The target is a bacterial DUF536 domain-containing protein: MQPQETFTIKELSELFKMSRQAISKHIQKVDSSMIAKNERGYKVVLRSGVLQLARNLGNQMLLDRLHAYEQDTDKNVNIPSKNVVTNKLLDQLREENEFLREQLALREQNNSHIQKLLDQQQQLTLQA
The starting binder is a minibinder of 64 residues: SSDEEVKKEIEKLIKEARALNGGGYFEEYLKKVKENAEKMSPSFILSLISAKLRQMKLIKRLVS

The two are predicted to dock like this:
């Protein structure tokens, strides 16, 4: 039997769209039998631990995708859940829209700050 | 030009994401990126698309 797939803290950060610090904090609530170390000594989480993490975080869209795949991995023979997928997709898109807006705001703040520093440097150069 | 190379990479990643999730969640995400694109540099857009593609690959890896 193939060993369970494992995921690093970085990969979970990317999967859940959370900081590594937040992932590490929530992993403390995952059953220690679902936590391991890879060959390089980095903490990794088994697939079962990722499912538990998703439940602990209330990430229902990921849970729904995982449950559907566990029941039928070859093809989607009976997915009556268009409404379920649509509702959870909308929640995910709302969260990602907020993430995009936050990232945009940070970039605009950085650009404005850098522009102020450049303007100040140009002013000092002209005075010299 | 680095902007031209970045735009080509964006198009490559979009094609890859569509192959992975043809017309589903990725297209709705791409719509949101496009709605904000005038305020974002090509390299920032590339980072967003790249991150989304990595997430989609992780989901596929998790469910397979």
């Amino acid at each position: 039997m193939q060993p369970q797939e494992t995921f690093t803290i970085k990969e979970l950060s990317e999967l859940f769209k959370m900081s590594r610090q937040a992932i590490s904090k929530h992993i403390q609530k995952v059953d220690s039998s679902m936590i391991a170390k890879n060959e390089r000594g980095y903490k990794v989480v088994l697939r079962s631990g990722v499912l538990q993490l998703a439940r602990n975080l209330g990430n229902q869209m990921l849970l729904d995708r995982l449950h559907a795949y566990e029941q039928d991995t070859d093809k989607n023979v009976n997915i009556p859940s268009k409404n379920v997928v649509t509702n959870k997709l909308l929640d995910q898109l709302r969260e990602e829209n907020e993430f995009l807006r936050e990232q945009l705001a940070l970039r605009e703040q950085n650009n404005s700050h850098i522009q102020k520093l450049l303007d100040q440097q140009q002013q000092l150069t002209l005075q010299a | 030009s680095s902007d031209e190379e970045v735009k080509k990479e964006i198009e490559k990643l979009i094609k890859e994401a569509r192959a992975l999730n043809g017309g589903g969640y990725f297209e709705e995400y791409l719509k949101k990126v496009k709605e904000n694109a005038e305020k974002m540099s090509p390299s920032f857009i590339l980072s967003l698309i790249s991150a989304k593609l990595r997430q989609m690959k992780l989901i596929k890896r998790l469910v397979s």
Everything that follows, structures and outcomes alike, is predicted by computation and judged at the binding interface, not measured in a laboratory.

### Mutant 1: E28D and K52R

Each mutant is built on the running best, which for now is the starting binder. E28, on the binder's helix 2, has no steady contact with the target. K52, on helix 3, lightly touches the target's K17 and Q92. Let's talk about E28D with K52R: it is predicted to leave binding about the same, so the running best stays as it is. D28 still finds no partner, while R52 brings its positive charge close to that of K17. The pose shifts, and the binder's Q55 no longer packs against K17. Both mutations preserve charge, which may be why so little changes.

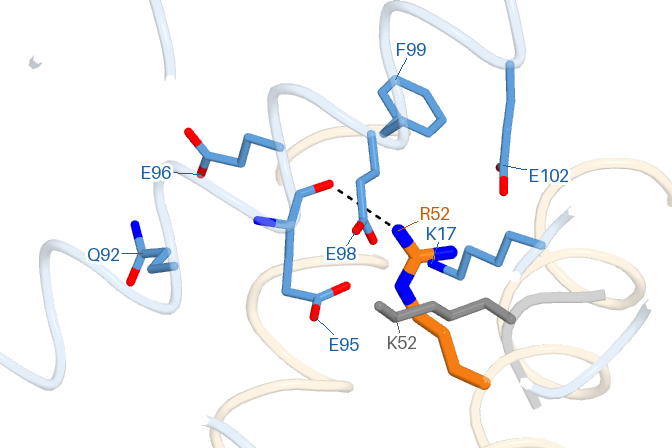
Close-up of K52R, with the old side chain in gray, the new one in orange and target residues, including K17, Q92 and E95, in blue. These views use one predicted model apiece and draw its polar contacts as dashes; some don't hold up in repeat predictions, and the text doesn't count them.

### Mutant 2: E28D, K32H, L48F and L58Y

E28 and K32 on helix 2, and L48 on helix 3, make no steady contact. L58, also on helix 3, is different: it nestles among the target's F7, E11, E14 and L15. If the binder undergoes these four mutations, its complex with the target is predicted to form far less readily, and the running best is kept. The model no longer settles on a dependable binding arrangement, so there are no new contacts to read. Tyrosine's extra bulk and polar hydroxyl may suit the L58 site poorly, but the four mutations can't be separated.

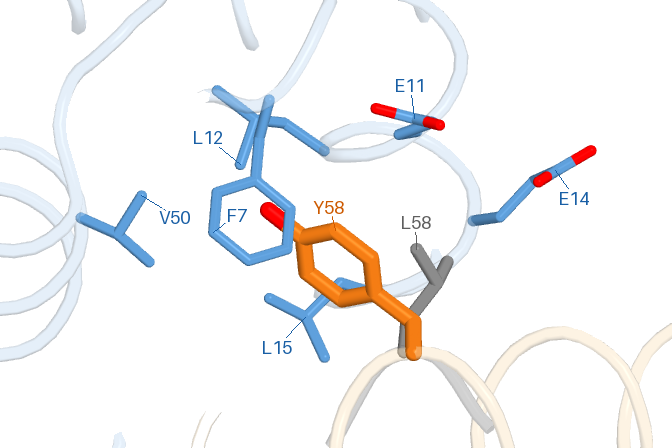
Close-up of L58Y, laid onto the earlier design's pose, with target residues F7, E11, E14 and L15 among those drawn.

### Mutant 3: E28D and R61T

R61 sits on helix 3 and is busy. It forms salt bridges with the target's E5 and E11, packs against E5 and F7, and its side chain hydrogen-bonds to the backbone of T6. If E28D and R61T are introduced, the predicted verdict for binding is severe impairment, and neither is carried forward. No reliable pose remains. Threonine is short and uncharged, so it can't replace the salt bridges. Since E28D was also present in the first mutant, which held even, R61T is the likelier source of the loss.

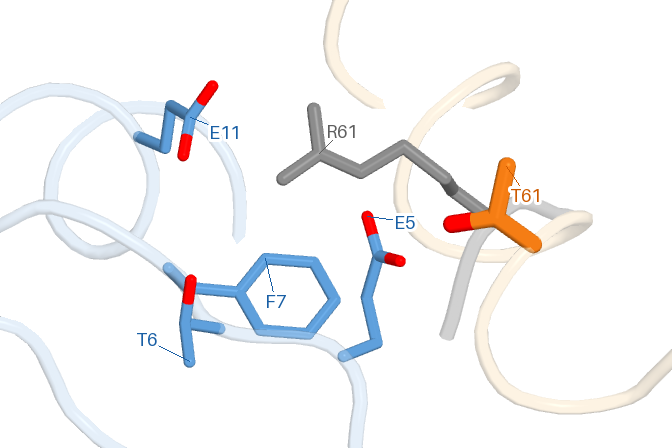
Close-up of R61T, laid onto the earlier design's pose, with target residues E5, T6, F7 and E11.

### Mutant 4: N36V, K39F, F44G and L62H

N36 and K39 on helix 2, and F44 on helix 3, have no steady contact. L62 on helix 3 packs against the target's F7, R47, V50 and L66, and its backbone hydrogen-bonds to R47. The variant with all four mutations shows greatly reduced predicted binding, so the running best is unchanged. The modelled complex loses its definition. Histidine is more polar than leucine, a plausible mismatch for the nonpolar F7, V50 and L66, though any of the other three mutations could contribute.

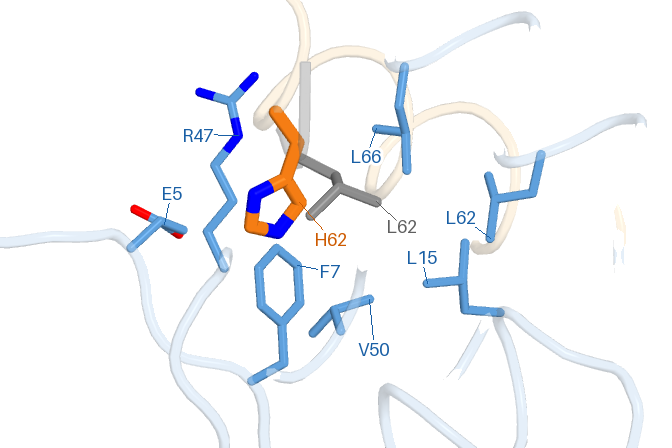
Close-up of L62H, laid onto the earlier design's pose, with target residues F7, R47, V50 and L66 among those drawn.

### Mutant 5: Y25L, Y29G, L58F and R61Y

On helix 2, Y25 has no steady contact and Y29 only grazes the target's L93 and E96. On helix 3, L58 packs among F7, E11, E14 and L15, while R61 holds its salt bridges to E5 and E11. The predicted affinity of this variant, set against the running best, comes out far behind, and all four mutations are dropped. Again the target and binder have no well-defined arrangement. Tyrosine has no positive charge to offer E5 and E11, which may explain part of the loss.

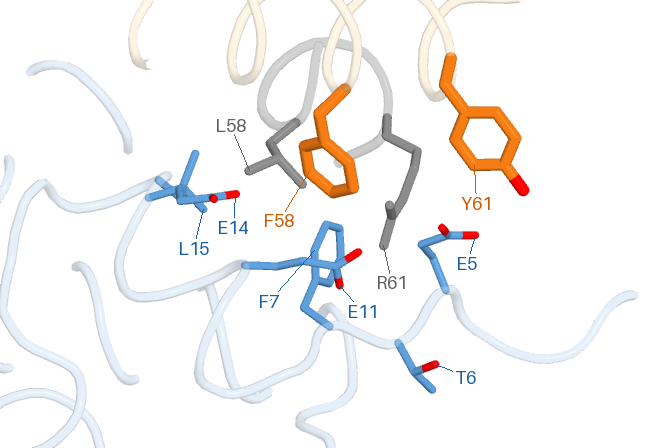
Close-up of L58F and R61Y, laid onto the earlier design's pose, with target residues E5, T6, F7, E11, E14 and L15.

### Mutant 6: E28A, R54E, Q55F and L62V

E28 is still without a steady contact. The other three lie on helix 3: R54 forms a salt bridge with the target's E14, Q55 packs on L15 and K17 while its side chain hydrogen-bonds to the backbone of L15, and L62 packs on F7, R47, V50 and L66. Together these mutations may render the binder much less potent than the running best, by prediction, and the running best stands. No trustworthy pose emerges. R54E would set a negative charge near E14, turning attraction into repulsion, but its share of the loss is unknown.

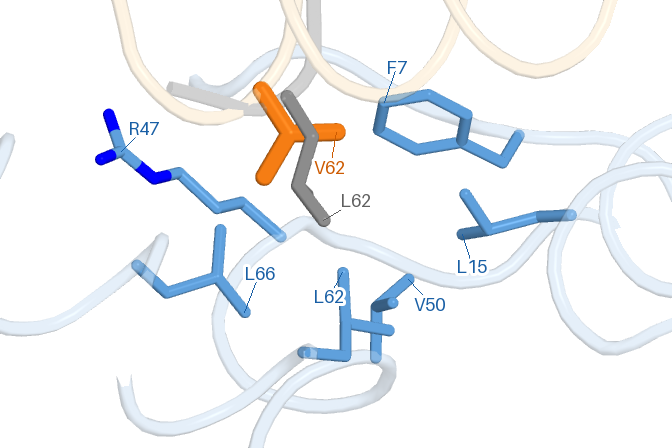
Close-up of L62V, laid onto the earlier design's pose, with target residues F7, R47, V50 and L66 among those drawn.

### Mutant 7: Q55R, R61K, L62I and S64G

Three of these residues are the helix 3 contacts already met: Q55 at L15 and K17, R61 at E5, T6, F7 and E11, and L62 at F7, R47, V50 and L66. S64, in the loop at the chain's end, lightly touches R47. Let's talk about the four together: they are predicted to hurt binding badly, and none is kept. The swaps look mild, yet the interface can't be placed with confidence. One possible strain is the new positive charge of R55 beside K17, though nothing here isolates it.

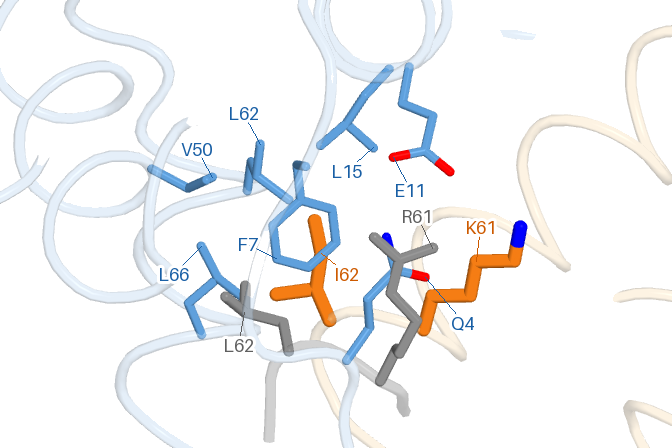
Close-up of L62I and R61K, with target residues Q4, F7, E11, L15, V50 and L66 among those drawn.

### Mutant 8: E28K, F44H, A51V and R61K

E28 and F44 have no steady contact, A51 on helix 3 lightly touches the target's K17, and R61 has its salt bridges with E5 and E11. If the binder undergoes these mutations, its complex is predicted to form less readily, and the running best holds. This time there is a pose to read, although it has shifted. K28 packs on E95, H44 brushes L106, and V51 does no more than A51 did. K61 packs on Q4 and shares a backbone-to-backbone hydrogen bond with it, but its salt bridges are gone. Losing those charge pairs probably outweighs the small gains.

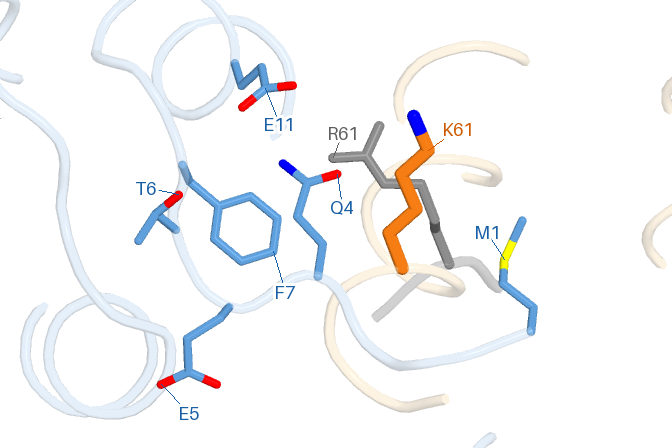
Close-up of R61K, with target residues Q4, E5, T6, F7 and E11 among those drawn.

### Mutant 9: Y29L and I59L

Y29 on helix 2 grazes the target's L93 and E96, and I59 on helix 3 packs on L15. If Y29L and I59L are introduced, the predicted verdict for binding is impairment, so both are set aside. The pose shifts: L29 packs on N97, and L59 trades L15 for R65. Elsewhere the binder's Y25 gains L90 and L93, and its F44 gains L104. With more contacts gained than lost, the contact picture doesn't explain the result.

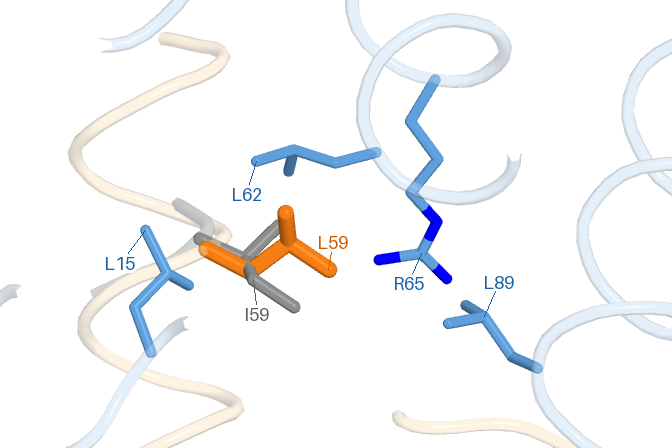
Close-up of I59L, with target residues L15, L62, R65 and L89.

### Mutant 10: Y29V, F44M, L48Y and V63I

Y29 again has only its light touch on L93 and E96, F44 and L48 have no steady contact, and V63 on helix 3 packs on the target's L66. The variant with these four mutations shows reduced predicted binding, and the running best remains. The pose shifts once more. V29 and M44 touch nothing steadily, Y48 packs on F99, and I63 reaches Y69 as well as L66. The binder's Y25 gains a hydrogen bond to R65, while Q55 loses its packing on K17. Here too the contacts leave the decline largely unexplained.

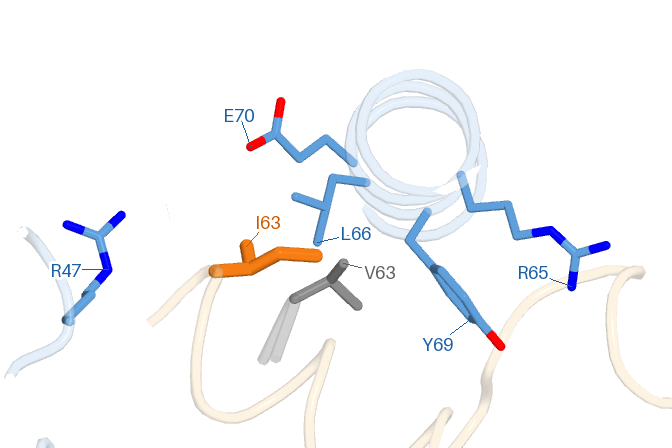
Close-up of V63I, with target residues R47, R65, L66, Y69 and E70.

### Mutant 11: Y29Q and N36D

Both residues lie on helix 2. Y29 grazes L93 and E96, and N36 has no steady partner. The predicted affinity of the Y29Q, N36D variant, set against the running best, comes out far behind, and neither mutation is carried forward. The model can't commit to a binding arrangement. Such light contacts beforehand don't account for so large a drop.

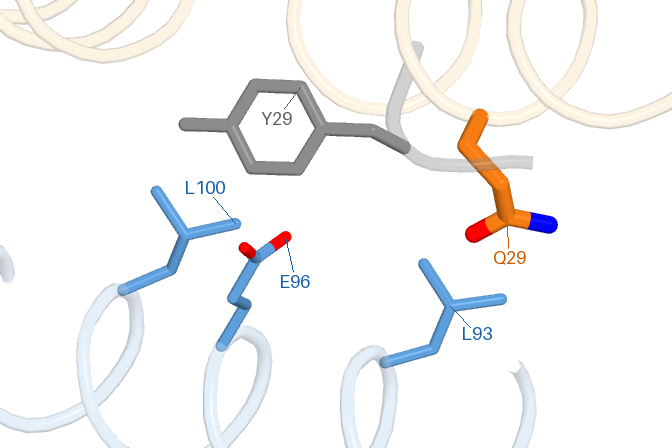
Close-up of Y29Q, laid onto the earlier design's pose, with target residues L93, E96 and L100.

### Mutant 12: G23Y and L62F

G23 lies in the loop before helix 2 and has no steady contact. L62 packs on the target's F7, R47, V50 and L66, with its backbone hydrogen-bonded to R47. Together, G23Y and L62F may render the binder more potent than the running best, by prediction. Both are kept, and this mutant becomes the running best. F62 retains every contact of L62 and adds L51, while Y23 finds no steady contact and the pose shifts. The larger aromatic side chain probably fills more of this mostly nonpolar site, though G23Y came along and its share is unknown.

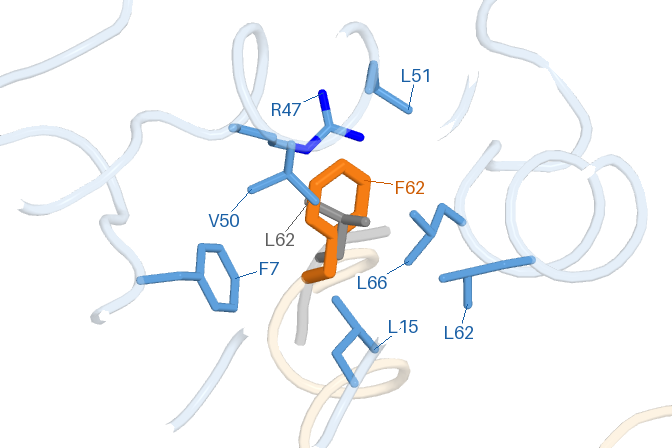
Close-up of L62F, with target residues F7, R47, V50, L51 and L66 among those drawn.

### Mutant 13: K52F and R61Y

In the new running best, K52 forms a salt bridge with the target's E98, despite lying close to the like charges of K17 and R65. R61 still bridges E5 and E11. Let's talk about K52F with R61Y: the pair is predicted to hurt binding severely, and both are dropped. The pose falls apart in the model. Each mutation removes a positive charge that faces acidic target residues, a likely reason for the loss, though not one that can be divided between them.

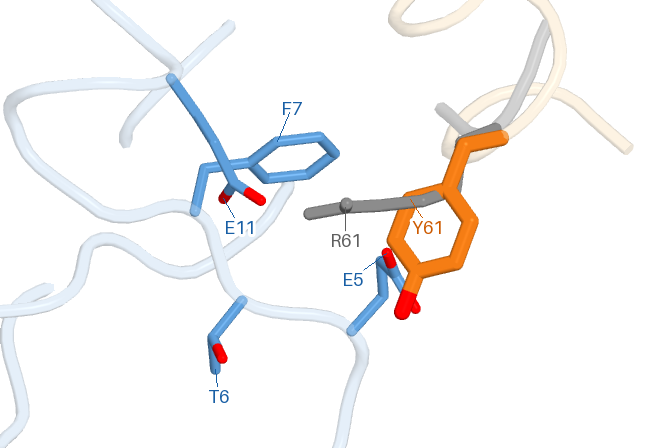
Close-up of R61Y, laid onto the earlier design's pose, with target residues E5, T6, F7 and E11.

### Mutant 14: Y29F and F62L

In the running best, Y29 packs on the target's F99 and hydrogen-bonds to E102. F62 packs on F7, R47, V50, L51 and L66, and F62L returns it to the starting leucine. If the binder undergoes both mutations, its complex is predicted to form far less readily, so Y29 and F62 stay. No clear interface survives. Phenylalanine lacks tyrosine's hydroxyl and can't make the side-chain hydrogen bond to E102, which may matter alongside the smaller residue at 62.

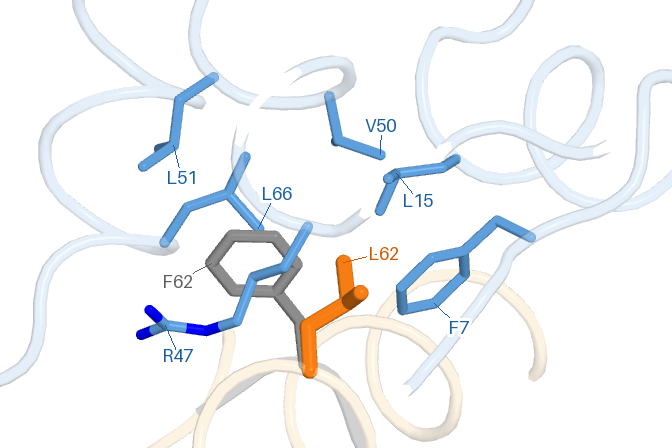
Close-up of F62L, laid onto the earlier design's pose, with target residues F7, R47, V50, L51 and L66 among those drawn.

### Mutant 15: Y25W, Y29F, Q55Y and L58V

All four residues are at work. Y25 packs on the target's R65, Y29 on F99 with a hydrogen bond to E102, Q55 on L15 and K17 with its side chain bonded to L15's backbone, and L58 among F7, E11, E14 and L15. If these mutations are introduced, the predicted verdict for binding is severe impairment, and the running best is kept. The model offers no firm pose. Valine is smaller than leucine and may fill the L58 site less well, but four contact residues changed at once.

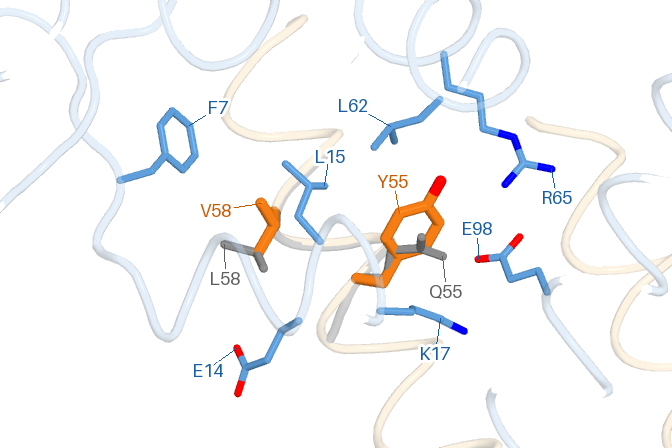
Close-up of Q55Y and L58V, laid onto the earlier design's pose, with target residues F7, E14, L15 and K17 among those drawn.

### Mutant 16: V33F, L48V, R61K and F62V

V33 on helix 2 packs on the target's F99, and L48 on helix 3 packs on E102 and L106. R61 and F62 hold their places, the first with E5 and E11, the second with F7, R47, V50, L51 and L66. The variant shows greatly reduced predicted binding, and nothing is carried forward. Once more the complex has no settled geometry. Valine is much smaller than phenylalanine and probably leaves the F62 site underfilled, though the other mutations may share the blame.

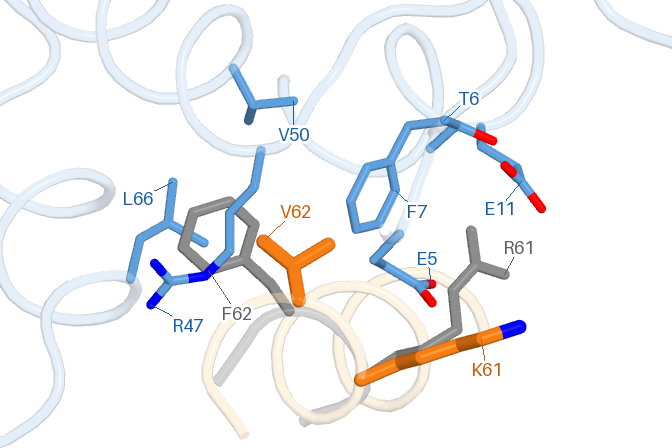
Close-up of F62V and R61K, laid onto the earlier design's pose, with target residues E5, E11, R47, V50 and L66 among those drawn.

### Mutant 17: N21D, G22K, E28I and F44Y

N21 and G22, in the loop before helix 2, have no steady contact. E28 lies close to the like charge of the target's E95, and F44 packs on Q103, L106 and R107. The predicted affinity of this variant, set against the running best, comes out ahead, so all four mutations are kept in a new running best. K22 forms a salt bridge with D72, and I28 packs on D91, Q92 and E95. Y44 keeps L106, loses Q103 and R107, and hydrogen-bonds through its side chain to the backbone of E102. D21 touches nothing steadily. Elsewhere Y25 gains D91, K52 gains a salt bridge with E95, and I59 loses L15. Relief of the repulsion between E28 and E95 is one likely contributor among several.

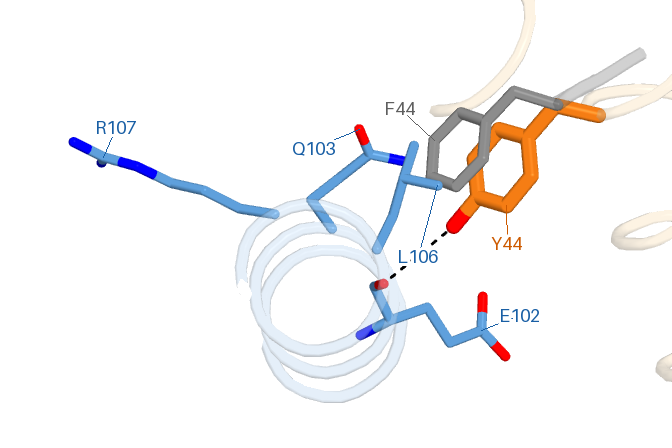
Close-up of F44Y, with target residues E102, Q103, L106 and R107.

### Mutant 18: Y23G, I28E, I59L and F62L

Three of these mutations restore starting residues. Y23 lightly touches the target's A68 and D72, I28 packs on D91, Q92 and E95, I59 packs on L62, L66 and Y69, and F62 fills its site from F7 to L66. Together they may render the binder far less potent than the running best, by prediction, and all are rejected. G23 and E28 have no steady contact, and L62 loses L51. L59 keeps its contacts and adds L15 and R65. K22 gains Y69, A51's backbone hydrogen-bonds to K17, and Q55 hydrogen-bonds to R65, but Y25 loses D91 and K52 loses E95. Returning a negative charge near D91 and E95 is probably part of the cost.

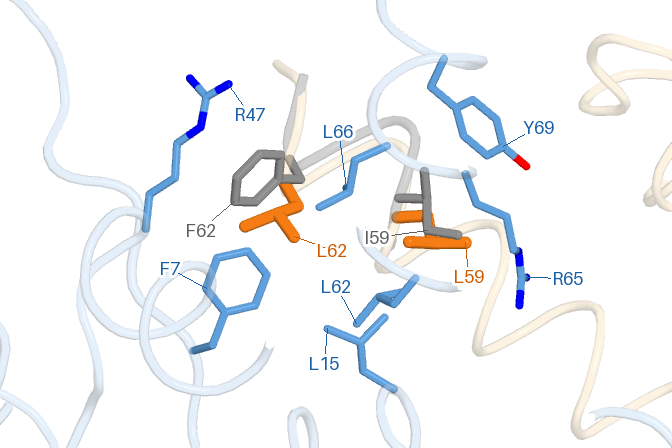
Close-up of F62L and I59L, with target residues F7, L15, R47, R65, L66 and Y69 among those drawn.

### Mutant 19: Y25F, K52G, Q55Y and F62K

Y25 packs on the target's R65 and D91, K52 bridges E95 and E98, Q55 engages L15 and K17, and F62 sits among F7, R47, V50, L51 and L66. Let's talk about the four together: they are predicted to hurt binding severely, and the running best stands. The model gives no dependable pose. K62 would bring a positive charge to a largely nonpolar site that also holds the positive R47, a likely problem, though not the only candidate.

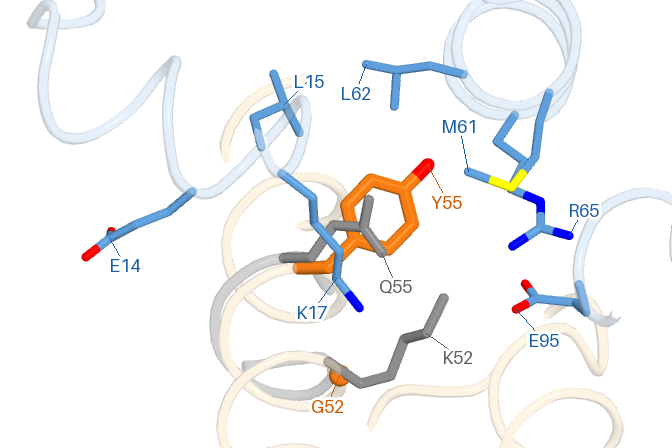
Close-up of Q55Y and K52G, laid onto the earlier design's pose, with target residues L15, K17, R65 and E95 among those drawn.

### The best design and what this target wants

The best design is mutant 17, which carries N21D, G22K, G23Y, E28I, F44Y and L62F, and is predicted to be far better than the starting binder: SSDEEVKKEIEKLIKEARALDKYGYFEIYLKKVKENAEKMSPSYILSLISAKLRQMKLIKRFVS

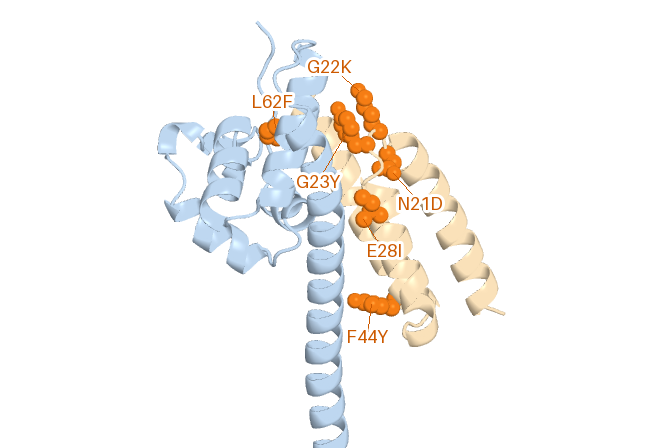
The whole final complex, with the target in pale blue, the binder in pale orange and the side chains that differ from the start shown as orange spheres.

The predictions favor a helix 3 that combines nonpolar and positively charged side chains. Position 62 favors a large nonpolar residue facing the target's F7, V50, L51 and L66. Phenylalanine does best there, while mutants with leucine restored, or with valine, isoleucine, histidine or lysine, all fall behind, always alongside other mutations. Position 58 favors leucine; tyrosine, phenylalanine and valine each appear only in mutants that fare far worse.

Position 61 favors arginine, which pairs with E5 and E11. Threonine, tyrosine and even lysine accompany losses, and threonine gives the clearest case. R54 suits E14. Position 52 favors a positive charge near E95 and E98: arginine roughly holds even, while mutants with phenylalanine or glycine do far worse. Glutamine at 55 serves L15 and K17, and none of its replacements appears in a successful mutant.

On helix 2, tyrosine at 29 is worth keeping, since every mutant that changes it loses ground. Position 28 favors isoleucine near D91 and E95, and K22 in the preceding loop adds a charge pair with D72. Y44, on helix 3, gives the target's E102 and L106 a polar and a nonpolar partner. The last three arrived together, so their separate worth is unknown.

What the predictions advise against is negative charge facing the target's acidic stretches, polar or undersized side chains at 62, and the loss of arginine at 61. Contact counts alone are a poor guide, since some mutants gain contacts and still fall behind.